Design review of a minibinder against ThiS

The target is the bacterial thiamine biosynthesis protein ThiS: MRLIVNGEPCERDARDVAALFAIEAEARALPTEGIAIALNGRVVRKPSWPETLLSEGDRIEIVRAMQGG

The starting design is a 76-residue minibinder: SAREREYRLLARMLIRHVSQAKDVKKALDEVAEIVEDFDKALLKRQLERLRKENPGMSKKEKEAVEALVKLLEKLM

Predicted starting complex, target first:
Amino acid sequence: MRLIVNGEPCERDARDVAALFAIEAEARALPTEGIAIALNGRVVRKPSWPETLLSEGDRIEIVRAMQGG
Amino acid sequence: SAREREYRLLARMLIRHVSQAKDVKKALDEVAEIVEDFDKALLKRQLERLRKENPGMSKKEKEAVEALVKLLEKLM
Repeated sequence: MRLIVNGEPCERDARDVAALFAIEAEARALPTEGIAIALNGRVVRKPSWPETLLSEGDRIEIVRAMQGG
Repeated sequence: SAREREYRLLARMLIRHVSQAKDVKKALDEVAEIVEDFDKALLKRQLERLRKENPGMSKKEKEAVEALVKLLEKLM
């Protein structure tokens, strides 16, 4: 699936936001807390990540707290 | 710094979320939940900086910044 993640075009094998975060978290050693995610300009609450499906060309933003712990 | 860059990205995300919301009150409630894990003083500073650095900001975006700053002040 072709996506735009933090402004960068990429291909990911992920059908929902939770699956995408799992890929990004492993690749970038991201924590599970202190994370904010938006899909096409709308914030997606963490409980909704597994239920939020992705489509071709979707724009995802993933931000982490650098000191958040 | 990398920390300031991440908080600037978060500020932009929240401005977009609130400025594009059909129900601004609901959008702000969602923000209040999310920012619990973040440094609110740093986020407030990034929001204020973005407002100052982007005078061409839309009316809805300016209103979103004002609402977000007030929300953060209440939570601090």

The site centres on two target strands, I35 to A38 and E61 to R64, and the loops beside them. It offers a largely nonpolar patch bordered by charged side chains and exposed backbone. The binder covers it with helix 1, helix 2 and the loop that follows. All structures and outcomes here are computed predictions, untested by experiment. Each variant is made from the running best, initially the starting design, and ranked against it.

R16Q changes a helix 1 arginine that lies against target G41 and forms a salt bridge with target E61. The variant ranks about the same and is set aside. Glutamine keeps the G41 contact without the bridge, which suggests that this charge pair adds little.

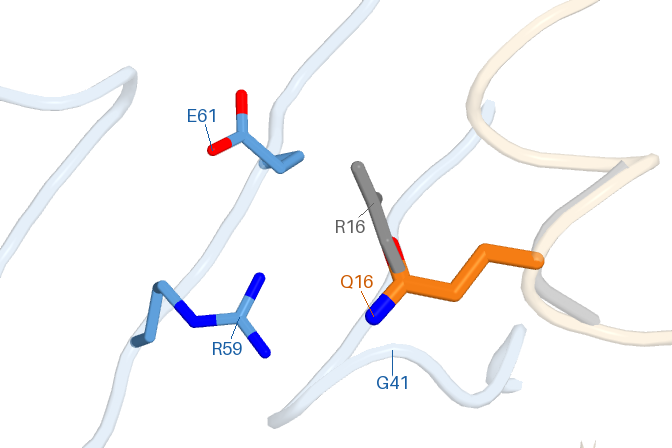
R16Q near target G41, R59 and E61, with the old side chain in gray, the new one in orange and target residues in blue. Throughout, dashed lines are the polar contacts of just the one model drawn; the text goes by what most predictions agree on, which may be fewer bonds.

E33F replaces the binder's helix 2 glutamate, which pairs with target R45. The ranking hardly moves, so glutamate stays. The ring rests against R45, perhaps making up for the lost salt bridge.

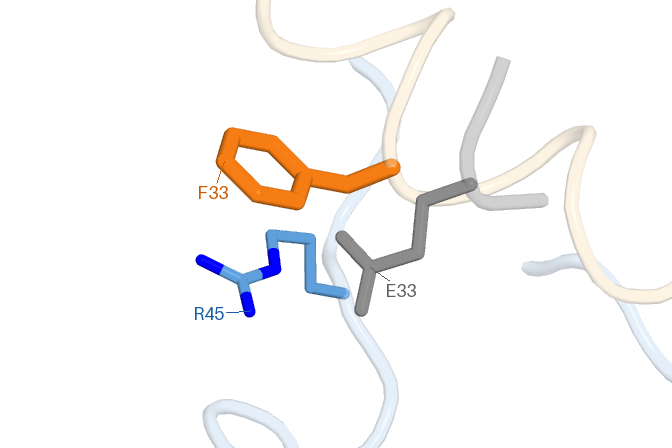
Binder mutation E33F beside target R45.

D37V alters a binder loop residue that only grazes target G34, A65 and G68. It ranks level with the running best and is not kept. Valine just brushes G34, so neither side chain appears to contribute much.

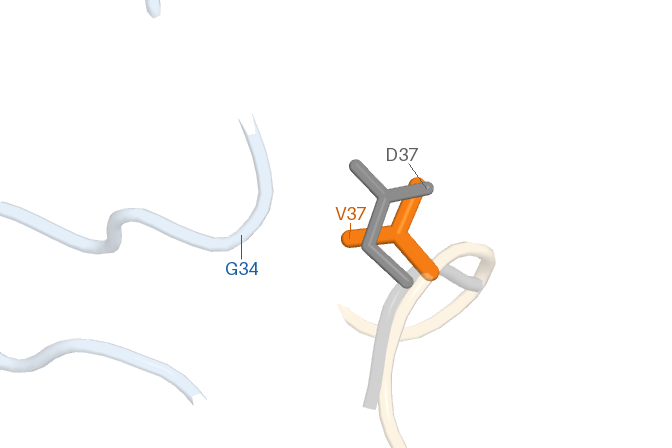
D37V beside target G34.

L9R replaces a helix 1 leucine that scarcely reaches target V63. This variant ranks better and becomes the running best. Arginine lies against target V63 and N6, hydrogen bonds to N6 and takes over the E61 salt bridge from binder R16. Binder E6 also gains contact with target V63 and R64. A long side chain with a charged tip probably suits this boundary between nonpolar and polar surface.

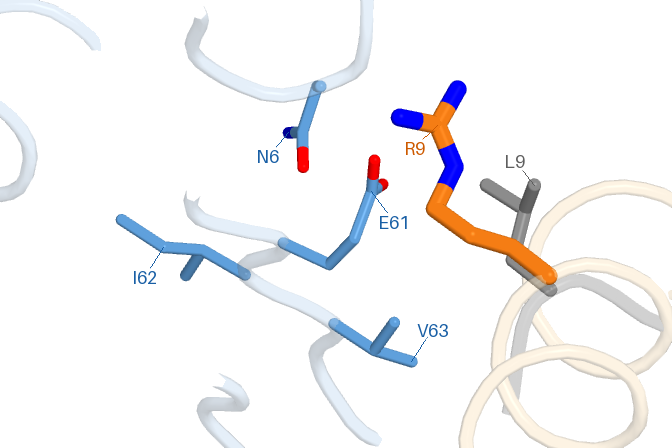
L9R with target N6, E61, I62 and V63.

E6F changes the helix 1 glutamate that contacts target V63, R64 and M66 and hydrogen bonds to the R64 backbone. It ranks far worse. Phenylalanine cannot make that bond and only skims V63 and R64, while binder R9 loses its salt bridge. The glutamate seems to anchor this end of the helix.

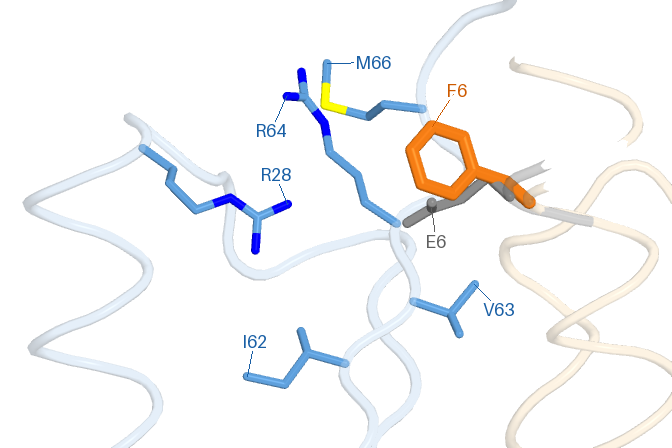
E6F with target V63, R64 and M66.

R3L acts near the start of helix 1, where arginine touches target M66 and Q67 and hydrogen bonds to the M66 backbone. The result ranks worse. Leucine still touches M66, but the bond and the Q67 contact disappear, and either loss could matter.

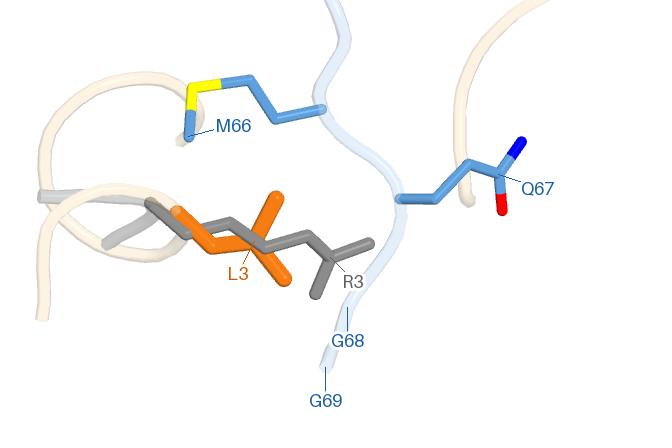
R3L beside target M66 to G69.

R3Q puts glutamine in place of the same arginine, again facing target M66 and Q67. The ranking is essentially unchanged, and R3 stays. Glutamine loses Q67 but preserves the bond to the M66 backbone. Read alongside leucine, this suggests that the hydrogen bond matters more than the charge or the Q67 contact.

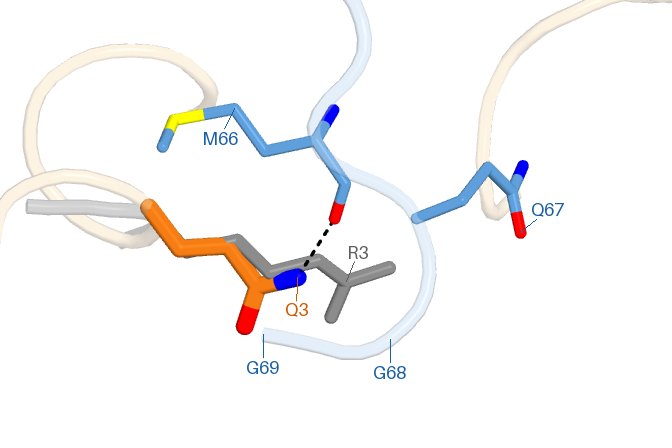
R3Q beside target M66 to G69.

M13Y changes the helix 1 methionine that spreads across target A36, I37, A38, V43, E61 and V63. The variant ranks worse. Tyrosine meets A38, G41 and E61, leaving much of the nonpolar patch behind. Its rigid ring probably cannot follow the surface as methionine does.

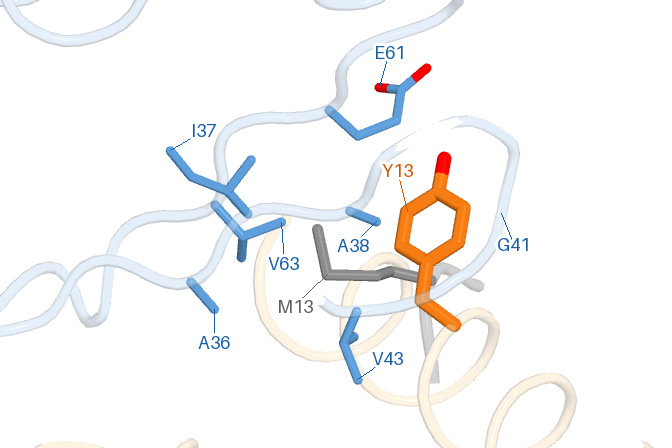
M13Y with target A36 to A38, G41, V43, E61 and V63.

F38L replaces the binder loop phenylalanine that covers target G34, I35, A36, R64 and A65. Leucine ranks worse. It retains only A65, and is apparently too small to span the two strands.

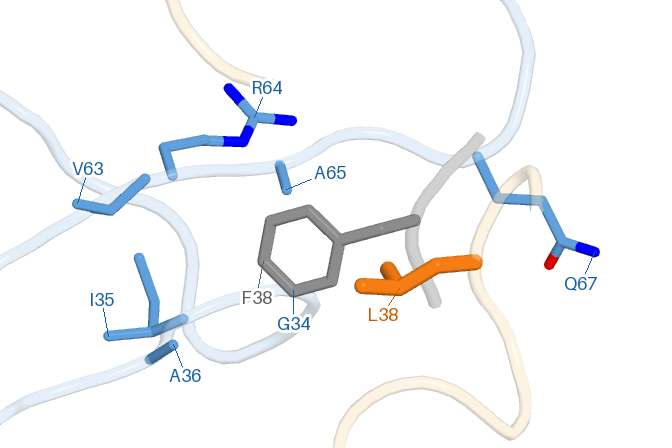
F38L with target G34 to A36, R64 and A65.

E6W returns to the glutamate that bonds to the target R64 backbone and lies along V63, R64 and M66. It ranks worse than the running best. Tryptophan keeps contact with V63 and M66, which may be why it costs less than phenylalanine, but it too loses the backbone bond.

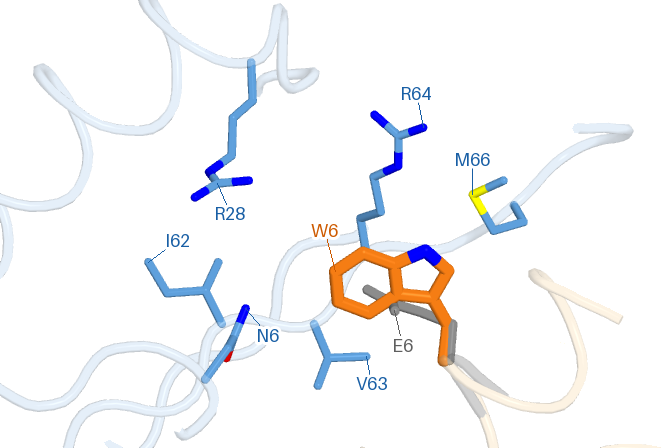
E6W with target V63, R64 and M66.

M13L puts leucine in place of the methionine lying across both target strands and V43. The ranking is worse. Leucine reaches only target A38 and V43, so nonpolar character alone seems insufficient without methionine's length and flexibility.

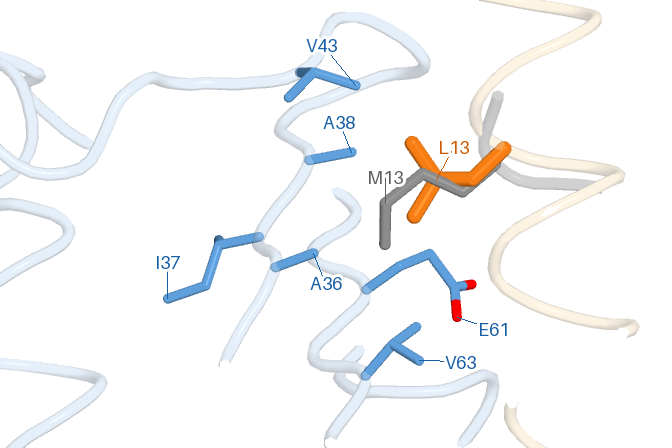
M13L with target A36 to A38, V43, E61 and V63.

Y7F removes the hydroxyl from a helix 1 tyrosine in marginal contact with target A65. This ranks far worse. The ring settles against A65, while binder R9 loses its packing against target N6 and cedes the E61 salt bridge to binder R16. The helix may shift, but the contacts at position 7 do not explain so large a drop.

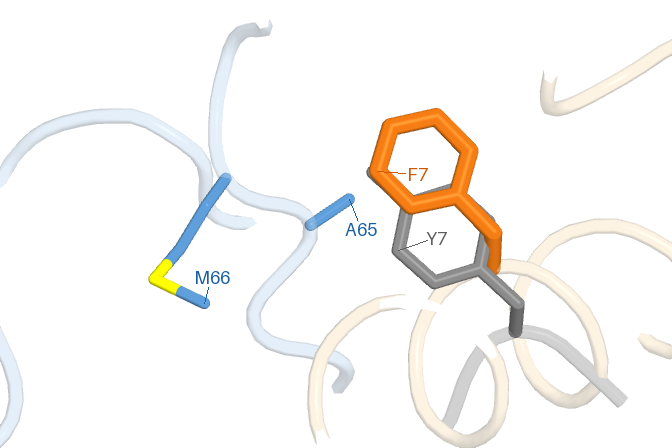
Y7F beside target A65 and M66.

F38Q places a polar side chain where the binder's ring covers target G34 to A36, R64 and A65. The variant ranks far worse. Glutamine touches A65 and M66 and leaves the G34 to A36 stretch. Leucine also loses that stretch, so the extra cost may come from polarity on a nonpolar surface.

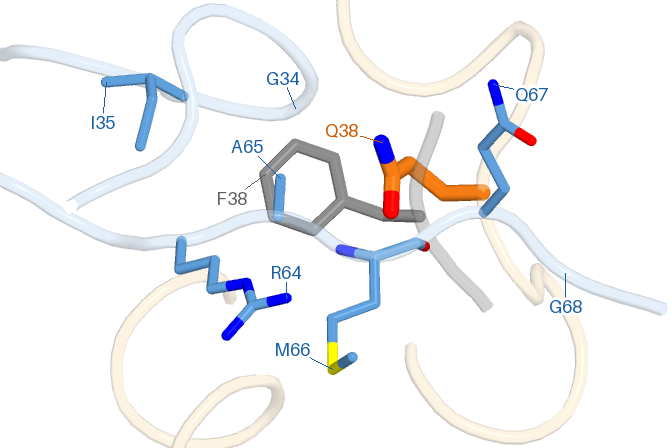
F38Q with target G34, I35 and R64 to M66.

H17N changes a helix 1 histidine that rests on target V43 and hydrogen bonds to its backbone. Asparagine ranks far worse. Both interactions survive, and although binder M13 loses touch with target I37, the contacts give no clear account of the size of the effect.

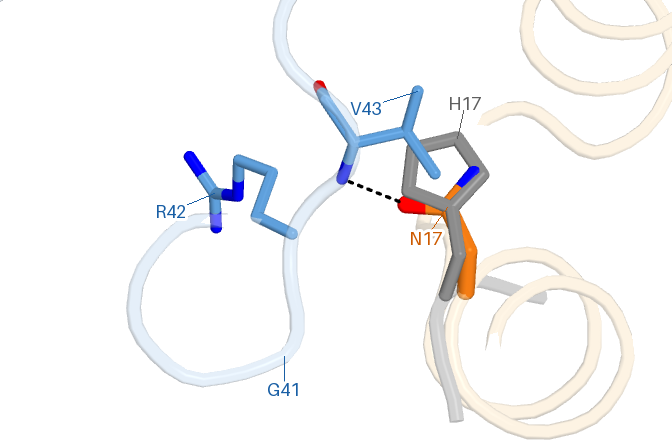
H17N with target G41, R42 and V43.

M13F substitutes phenylalanine for the methionine over target A36 to A38, V43, E61 and V63. It ranks far worse. The ring keeps A38, E61 and V63 but misses the rest. Like tyrosine and leucine, it loses A36 and I37, which points to a need for a slender, flexible side chain.

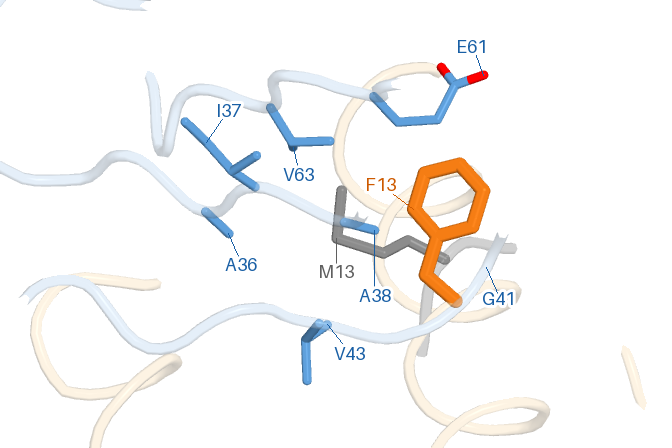
M13F with target A36 to A38, V43, E61 and V63.

L10G removes a helix 1 side chain that lightly brushes target A36 and V63. The variant ranks better and is carried forward, with R9, as the running best. Glycine itself hardly meets V63, but binder Y7 gains a hydrogen bond to the target A65 backbone, and binder F38 trades target G34 and I35 for V63. Glycine usually destabilizes a helix, but here the room it leaves may let its neighbours settle.

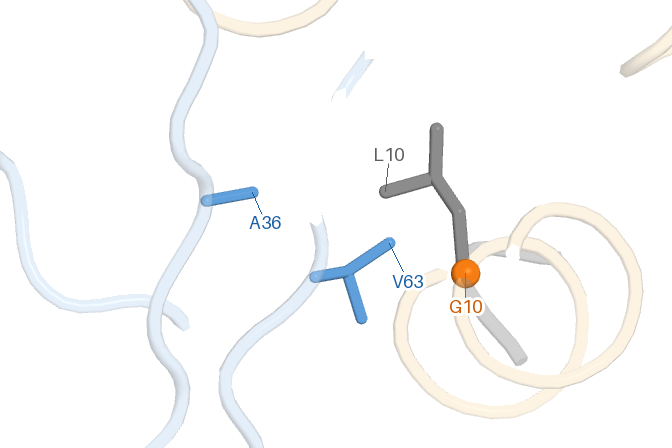
L10G beside target A36 and V63.

I34T changes a helix 2 isoleucine that sits against target V43. Threonine ranks better and joins the running best. It keeps V43 and adds target A36, while binder E30 reaches target R45 and binder F38 regains target G34 and I35. The smaller side chain plausibly lets helix 2 sit closer.

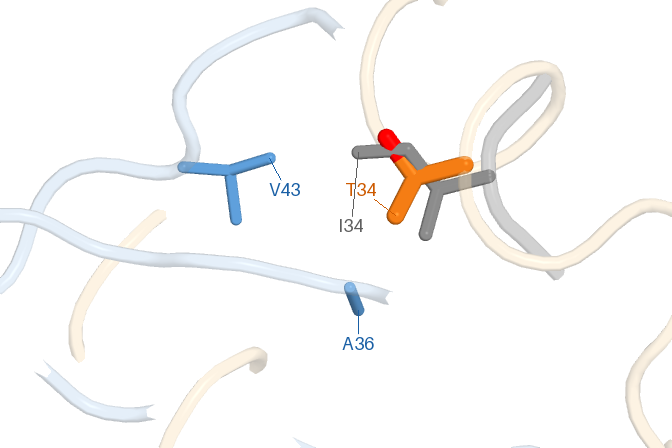
I34T beside target A36 and V43.

Y7I replaces the binder tyrosine that now both touches target A65 and hydrogen bonds to its backbone. The result ranks far worse, and tyrosine stays. Isoleucine keeps the contact without the bond, and binder R3 also loses its bond to target M66. Both replacements at position 7 lack the hydroxyl, which suggests that it helps position the helix.

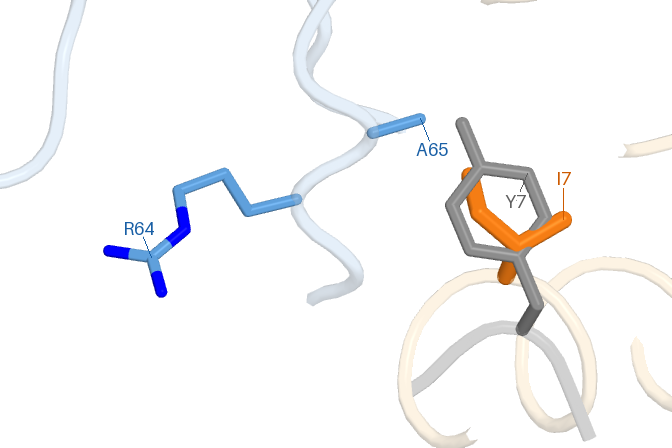
Y7I beside target R64 and A65.

The best design overall is L9R+L10G+I34T, which ranks far better than the start and has a confidently predicted interface: SAREREYRRGARMLIRHVSQAKDVKKALDEVAETVEDFDKALLKRQLERLRKENPGMSKKEKEAVEALVKLLEKLM

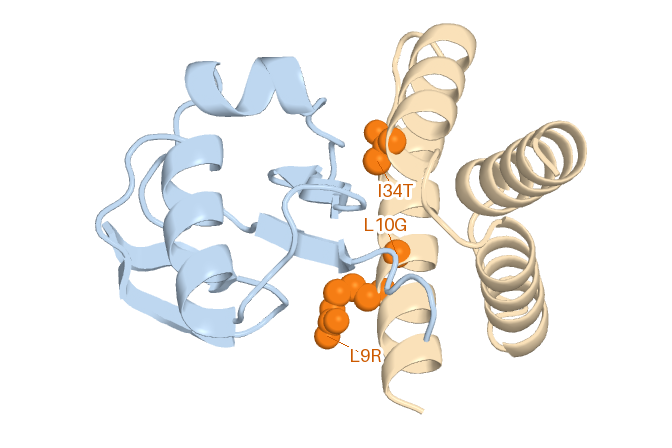
The final complex, with the target in pale blue, the binder in pale orange and the positions changed by L9R+L10G+I34T as orange spheres.

The predictions favor a binder that covers the nonpolar patch of ThiS with a flexible methionine at position 13 and an aromatic phenylalanine at 38. Smaller residues nearby, glycine at 10 and threonine at 34, appear to help them fit. Around this core, the predictions favor hydrogen bonds to the target backbone: arginine or glutamine at binder position 3 to M66, glutamate at 6 to R64, tyrosine at 7 to A65 and histidine at 17 to V43. Arginine is preferred to leucine at 9, against target N6 and V63, although its salt bridge and hydrogen bond are absent from the final model.

Binder positions 16, 33 and 37 each tolerate the one replacement tried. The changes to avoid, on these predictions, are rings or leucine at 13, leucine or glutamine at 38, asparagine at 17, and hydrophobic replacements at 3, 6 or 7 that forgo a bond to the target backbone.